The target is an acyl carrier protein from Lentisphaerota.

Target sequence: MTREEIMEAVNATFVEMLEVPREELSPEKEIFKDLGLDSLDMVDLMIGLQRRFGVSLRQNEEIRKIVTLGDVYDFFVKMEAKMREQGIDTSKGLGAAAQEMEKKTESPGNPPDNPA

Starting minibinder sequence: PSEEVRRFVAKLRERLSEMMGGKGEEKLEELLEVIEKSAEELERAEERGEEEKVVALKRYEFDLIVDFIFNN

Backbone model:
């Protein structure tokens, strides 16, 4: 994904989940100070972005450093770069890349059988 | 605690309880007690227009919740 595509996905999540007006979203906006979110809103946002991008935020210390909307963009750009370093193709999106990682770490499983 | 604080804590309890599947109930209650006190202080800071303190308390609460969810 490009940075612009990541920014669009993040902005859509803010609008859809938290009802933040699109015109208030710019990289310098502080999430708590300028966008008026509370601590639970921030948690919900991070969980929603985890689901949208198909990544795990478990044991990720960098989410504690997020202050601005630009920091959110930078965080997910770094996640995309890390996936590329592991040889994972992210051109179809971070969610698709995460799903491919899952396939590599488990057997494809039993294919769905015919209905019998 | 005010009605707003009670409602916030109730929402937080519900969401965290669901995420943990009922495990860590004792730690959840300990977290919620700390969050409730923080939320009361946050409400007072808002009434006094103490913007920096409001932001600091929101961040403090976020860090505590993240610790509970992602490090347990």
């Amino acid at each position: 994904m490009t940075r612009e595509e990541i920014m669009e996905a993040v902005n859509a999540t803010f609008v859809e989940m938290l009802e933040v007006p699109r015109e208030e979203l710019s990289p310098e906006k502080e999430i708590f100070k300028d966008l008026g979110l509370d601590s639970l809103d921030m948690v919900d946002l991070m969980i929603g972005l985890q689901r949208r991008f198909g990544v795990s935020l478990r044991q990720n210390e960098e989410i504690r450093k997020i202050v601005t909307l630009g920091d959110v963009y930078d965080f997910f750009v770094k996640m995309e770069a890390k996936m590329r370093e592991q040889g994972i193709d992210t051109s179809k999106g971070l969610g698709a890349a995460a799903q491919e990682m899952e396939k590599k770490t488990e057997s494809p499983g039993n294919p769905p059988d015919n209905p019998a | 605690p005010s009605e707003e604080v009670r409602r916030f804590v109730a929402k937080l309890r519900e969401r965290l309880s669901e995420m943990m599947g009922g495990k860590g109930e004792e730690k959840l209650e300990e977290l919620l007690e700390v969050i409730e006190k923080s939320a009361e202080e946050l409400e007072r800071a808002e009434e006094r227009g103490e913007e920096e303190k409001v932001v600091a308390l929101k961040r403090y609460e976020f860090d505590l919740i993240v610790d509970f969810i992602f490090n347990n």

All structures and binding effects described here are predicted by computation, and none has been measured experimentally.

## Trial 1: Positions 58, 59 and 61

The binder edits K58->L + R59->M + E61->H weaken the modelled interaction relative to the starting design, which remains the current lead. The original residues, all on helix 3, form hydrogen bonds to the target's L37 backbone, R64 backbone and S39, respectively. All of these bonds disappear, and a new one from the binder's L58 backbone to target S39 apparently cannot compensate.

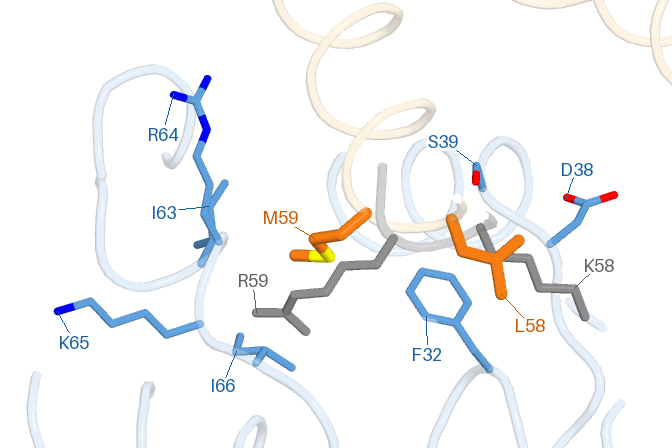
K58->L and R59->M near target F32, S39 and R64, with old side chains gray, new ones orange and target residues blue. Here and below, any dashes link polar atoms that lie close in one sampled model; only those that persist from model to model count as bonds in the text.

## Trial 2: Position 62

With F62->L, predicted binding is about the same, and the edit is not kept. Leucine at this helix 3 site still meets target F32 and M42 but no longer reaches V43 or M46. New contacts elsewhere, including binder L16 against target V43, may offset the smaller side chain.

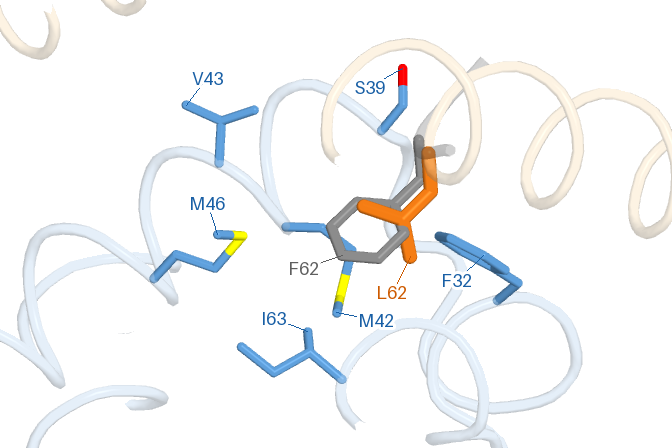
F62->L among target F32, M42, V43 and M46.

## Trial 3: Positions 12, 58 and 62

L12->F + K58->I + F62->L makes the design less likely to bind, by the model. On helix 1, F12 lies against target S39 and L40, while I58 loses lysine's hydrogen bond to target L37. Since F62->L alone is tolerated, the cost probably comes from the other edits or from the combination.

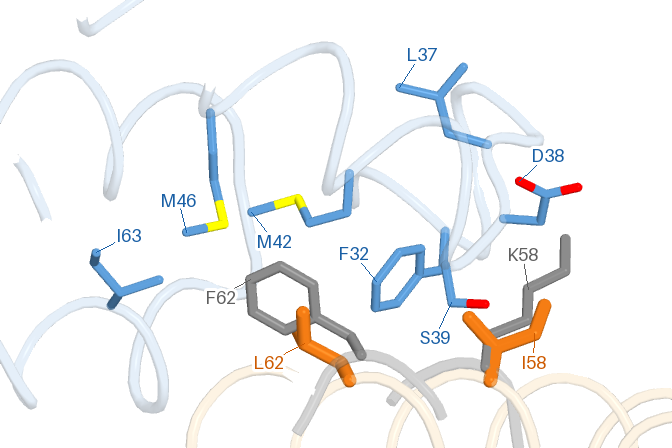
K58->I and F62->L beside target F32, L37, D38 and M42.

## Trial 4: Position 46

E46->K leaves the modelled interaction essentially unchanged and is not retained. Neither side chain at this helix 2 position makes lasting contact with the target, which plausibly explains why reversing the charge matters so little.

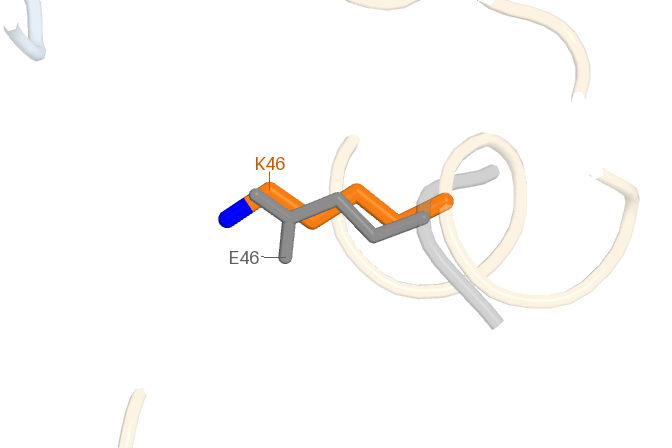
E46->K, with no target residue near enough to show.

## Trial 5: Positions 58, 59 and 70

The modelled interaction gets weaker with K58->L + R59->Y + F70->Q. On helix 3, Q70 forms hydrogen bonds to target R64 and the backbone of L57 and N60, but gives up phenylalanine's contact with target I63. Binder positions 58 and 59 again lose their bonds to the target backbone, and these losses may outweigh the new polar contacts.

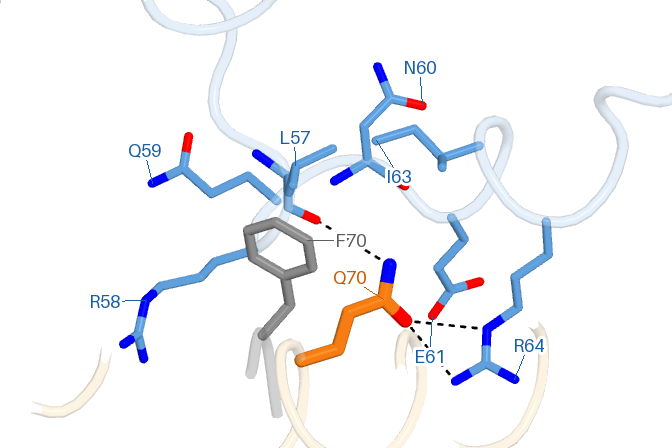
F70->Q near target L57, N60, I63 and R64.

## Trial 6: Positions 15, 59 and 61

R15->Q + R59->W + E61->R leaves the design far less likely to bind, by the model. The edits replace the binder's salt bridge partner for target D44 and its hydrogen bond partners for target R64 and S39. No reliable bound arrangement emerges, so the new contacts cannot be assessed.

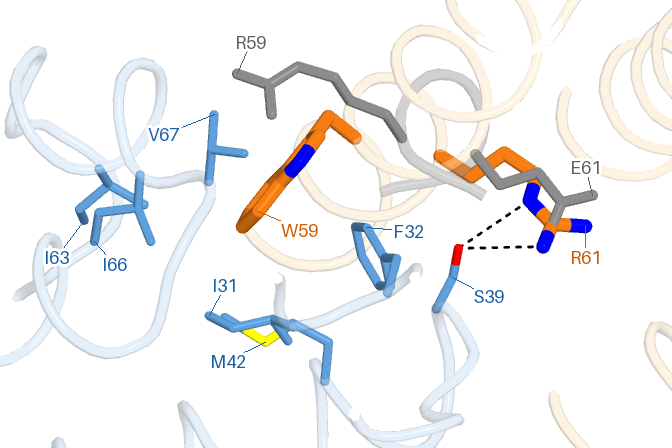
R59->W and E61->R, drawn with target F32, S39, M42 and I66.

## Trial 7: Positions 12, 59 and 70

Predicted binding holds steady with L12->I + R59->M + F70->Y, and the current lead stays. I12 sits more fully against target L40, whereas M59 loses the hydrogen bond to target R64 and Y70 loses contact with target I63. A new salt bridge between binder E51 and target K33 may help balance these losses. Arginine at binder position 59 thus appears replaceable in some settings.

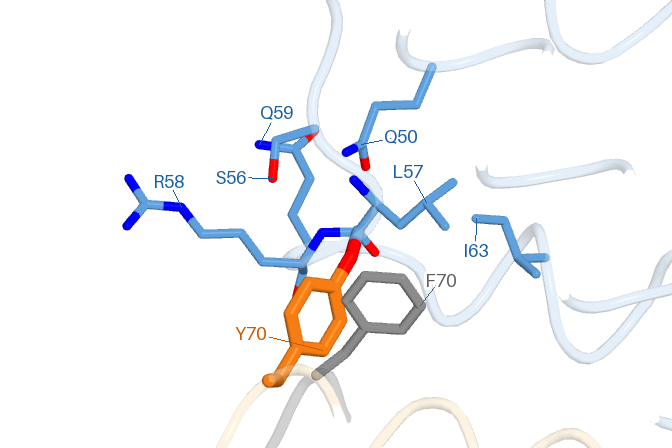
F70->Y beside target L57, R58 and I63.

## Trial 8: Position 30

E30->K makes no appreciable difference to predicted binding and is set aside. This is another charge reversal on helix 2, and again neither the old residue nor the new one consistently touches the target.

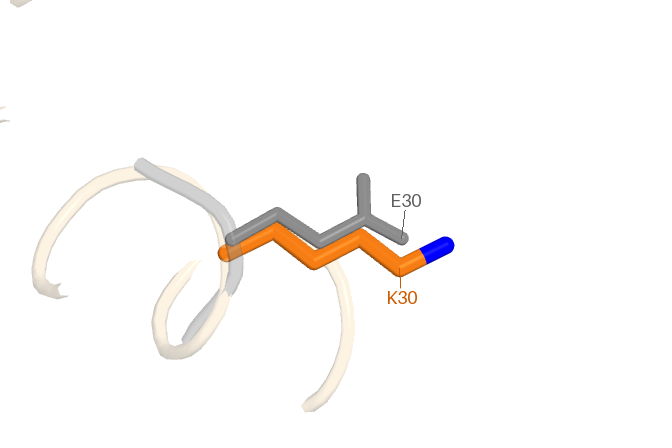
E30->K, with no target residue within drawing range.

## Trial 9: Positions 59, 61 and 62

With R59->K + E61->P + F62->V, the modelled interaction gets much weaker. K59 disengages from the target, P61 loses the hydrogen bond to target S39, and V62 no longer reaches target M42, V43 or M46. The binder also shifts position. Proline lacks the backbone hydrogen that a helix uses for internal bonding, so distortion of helix 3 may contribute.

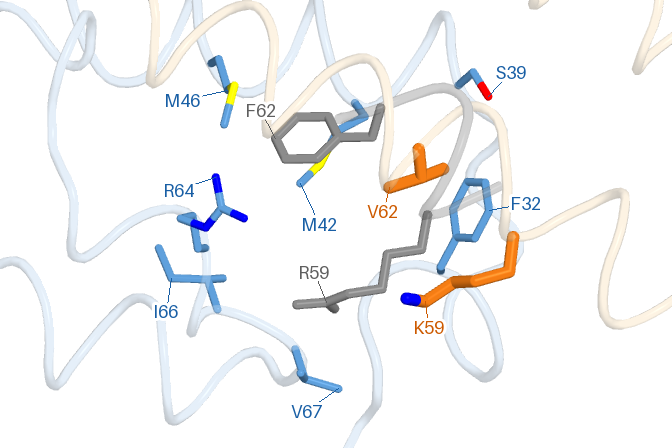
F62->V and R59->K near target F32, M42, M46 and R64.

## Trial 10: Positions 12, 59 and 61

L12->N + R59->K + E61->D weakens the modelled interaction. Here K59 preserves arginine's contacts with target F32 and R64. The shorter D61 loses the hydrogen bond to target S39, and the polar N12 only grazes the hydrophobic target residue I47. Either change could contribute to the decline.

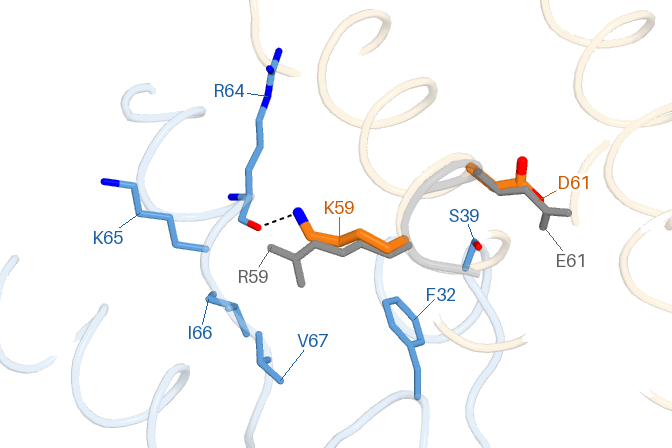
R59->K and E61->D with target F32, S39 and R64.

## Trial 11: Positions 11, 19 and 58

By the model, binding is less likely after K11->F + M19->P + K58->F. F11 extends its contacts from target L40 to V43 and D44, but P19 loses target I47 and may disturb helix 1. The ring of F58 also cannot supply lysine's hydrogen bond to target L37.

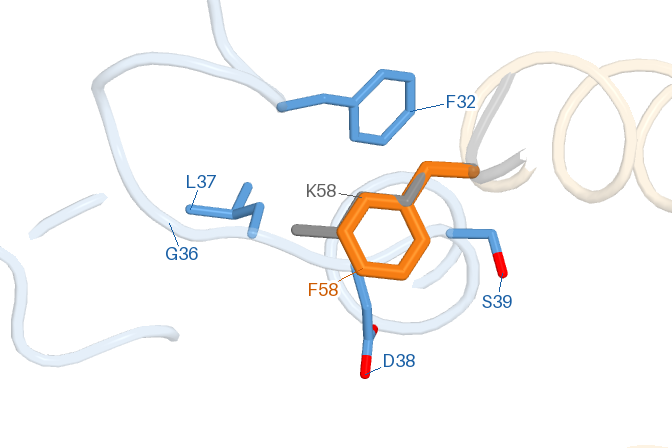
K58->F beside target F32, L37 and D38.

## Trial 12: Position 8

F8->H strengthens the modelled interaction, and this design becomes the current lead. On helix 1, phenylalanine rests against target L40, whereas histidine only brushes target D38, S39 and L40, so local contacts do not readily explain the gain. It may arise elsewhere: binder M20 and the I69 backbone now engage target R58, and binder V66 meets target R64.

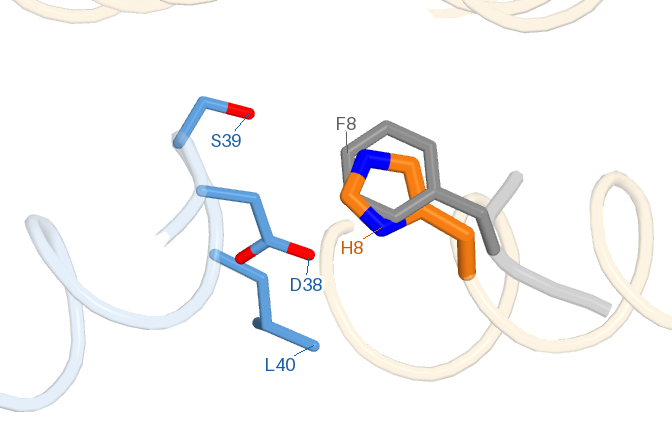
F8->H next to target D38, S39 and L40.

## Trial 13: Positions 12, 20 and 66

Added to the current lead, L12->I + M20->L + V66->A weakens predicted binding. I12 loosens its contact with target L40, L20 loses target R58, and the small A66 loses target I63 and R64. The binder shifts, and its I69 backbone no longer bonds to target R58. The recently gained contacts may therefore matter, although the edits cannot be separated.

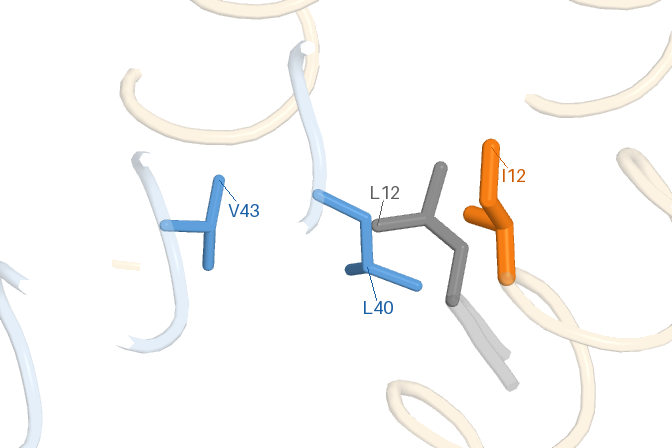
L12->I near target L40 and V43.

## Trial 14: Positions 8, 19 and 72

H8->K + M19->W + N72->V makes the design more likely to bind, by the model, and all three edits enter the current lead. K8 forms a salt bridge with target D38 and lies against L40, a pairing suited to lysine's charged tip and hydrocarbon stem. Where M19 meets only target I47, the broad ring of W19 covers target V43, M46, I47 and Q50. The binder's terminal residue 72 just grazes target R58 before and after. The contacts point toward the helix 1 edits, but neither is tested alone.

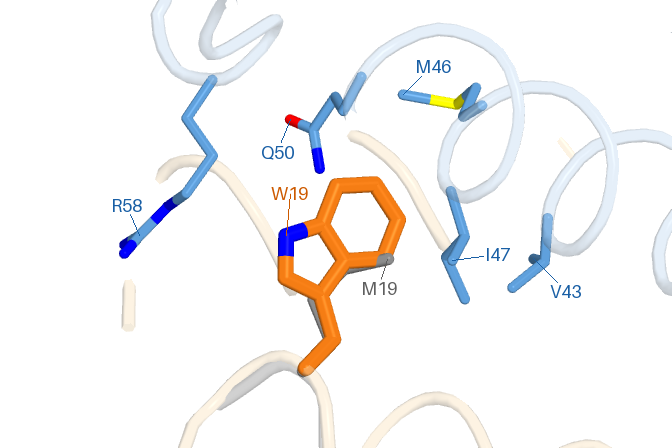
M19->W among target V43, M46, I47 and Q50.

## Trial 15: Position 62

F62->Q greatly weakens the modelled interaction. Phenylalanine sits against target F32, M42 and M46, while glutamine only skims target F32 and S39. The binder moves, and its K8 loses the salt bridge to target D38. Given the tolerance for leucine in the starting design, this site seems to need hydrophobic bulk more than an aromatic ring as such.

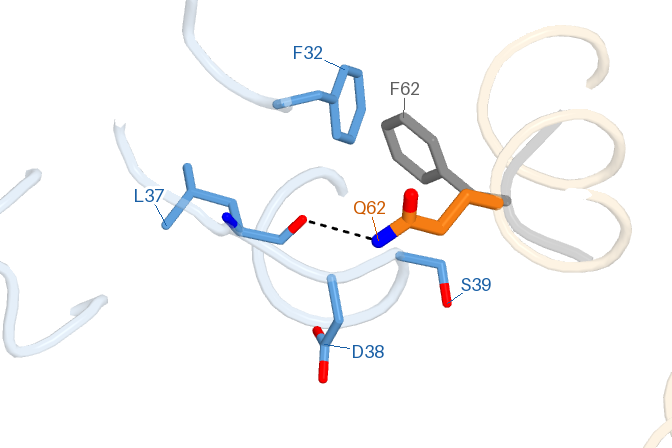
F62->Q near target F32 and S39, with the old binder superimposed on the new pose.

## Trial 16: Positions 15, 58 and 59

Predicted binding falls sharply with R15->K + K58->Y + R59->V. K15 keeps the salt bridge to target D44, and Y58 and V59 still touch target F32. However, the hydrogen bonds to the target backbone at L37, R64 and I66 vanish, as does the bridge from binder K8 to target D38. Nonpolar contact seems a poor substitute for this polar network.

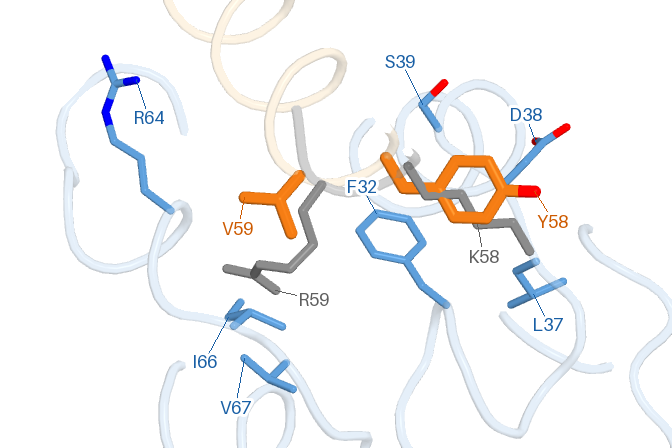
K58->Y and R59->V with target F32, L37, R64 and I66.

## Trial 17: Position 70

F70->H leaves the design about as likely to bind, by the model, so the current lead keeps phenylalanine. F70 lies along target R58 through E61 and against I63. Histidine covers less of this stretch but forms hydrogen bonds to target E61 and the R58 backbone, apparently an even exchange.

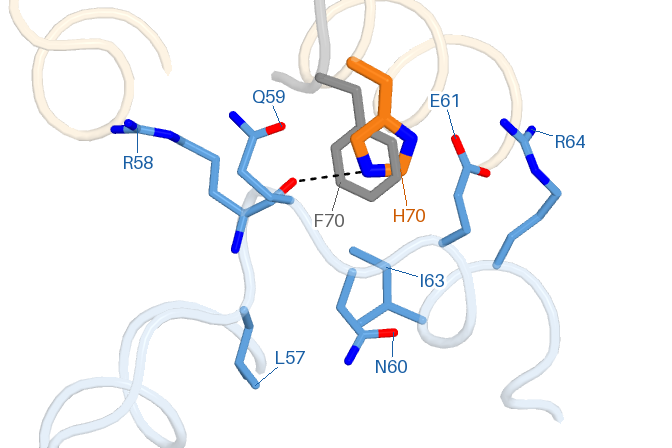
F70->H beside target R58, Q59, E61 and I63.

## Trial 18: Positions 12, 19 and 69

L12->F + W19->Y + I69->D yields a much weaker modelled interaction. Y19 gains hydrogen bonds to the target backbone at L57 and R58, and D69 forms a salt bridge with target R58. Yet F12 and Y19 both lose target V43, Y19 also loses target M46, and binder K8 separates from target D38 and L40. The added polar contacts seem unable to make up for a poorer fit along helix 1.

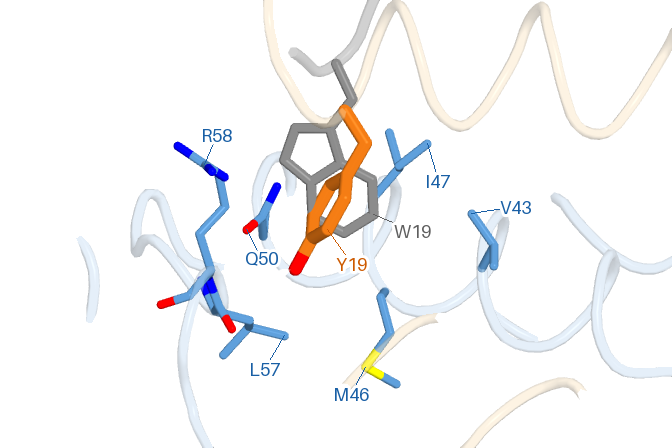
W19->Y near target V43, M46, L57 and R58.

## Trial 19: Positions 55, 65 and 66

After V55->S + I65->V + V66->A, the design is far less likely to bind, by the model. Each edit shrinks a helix 3 side chain: S55 loses target K33, V65 moves from target V43 to S39 and M42, and A66 trades target I63 and R64 for M42. The binder shifts, suggesting that the original side chains help seat it.

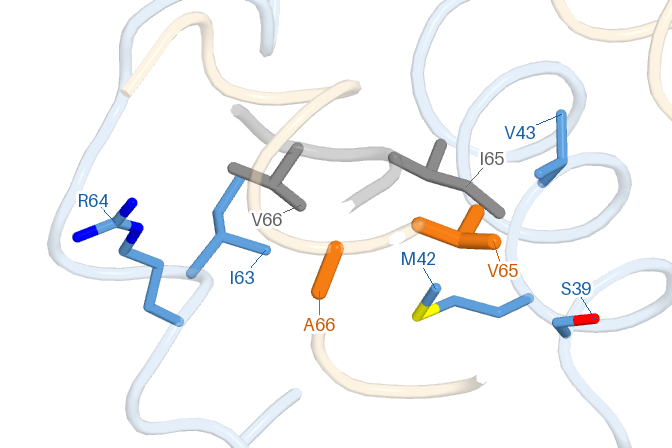
I65->V and V66->A with target M42, V43, I63 and R64.

## What the predictions favor

The best design comes from trial 14 and is predicted to bind far better than the start. Its net edits are F8->K + M19->W + N72->V, with position 8 reached by way of histidine.

Final sequence: PSEEVRRKVAKLRERLSEWMGGKGEEKLEELLEVIEKSAEELERAEERGEEEKVVALKRYEFDLIVDFIFNV

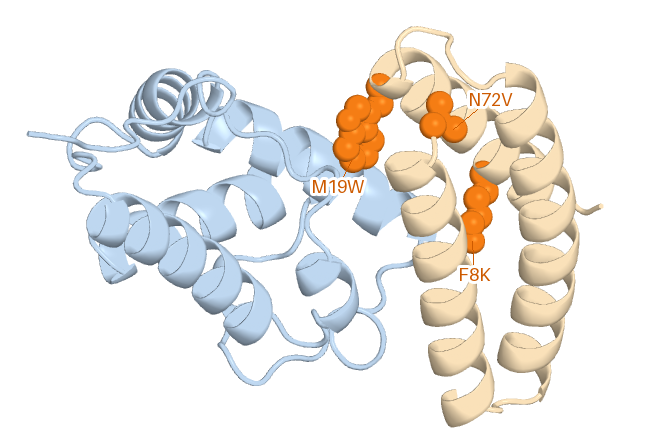
The final complex, with the target pale blue, the binder pale orange and side chains that differ from the start as orange spheres.

The predictions favor a binder that covers the target's hydrophobic F32, L40, M42, V43, M46, I47 and I63. The clearest preference is a large nonpolar side chain at binder position 62, supported by I65 and V66 on helix 3 and by L12, L16 and the broad W19 on helix 1.

Around this patch, they favor long, charged side chains. Binder K8, R15 and D67 pair with target D38, D44 and R64, respectively. Binder K58 and R59 bond to the backbone of target loops, and binder E61 bonds to target S39. Every design replacing binder K58 or E61 has weaker predicted binding, although those edits always come with others. Binder position 70 is more permissive, and charge reversals at 30 and 46 have little effect.

The predictions disfavor a small or polar residue at binder position 62 and, on the evidence of combined edits, alanine at 66 and proline in the contacting helices. They also suggest that new hydrogen bonds bring little benefit when hydrophobic coverage is given up to make them.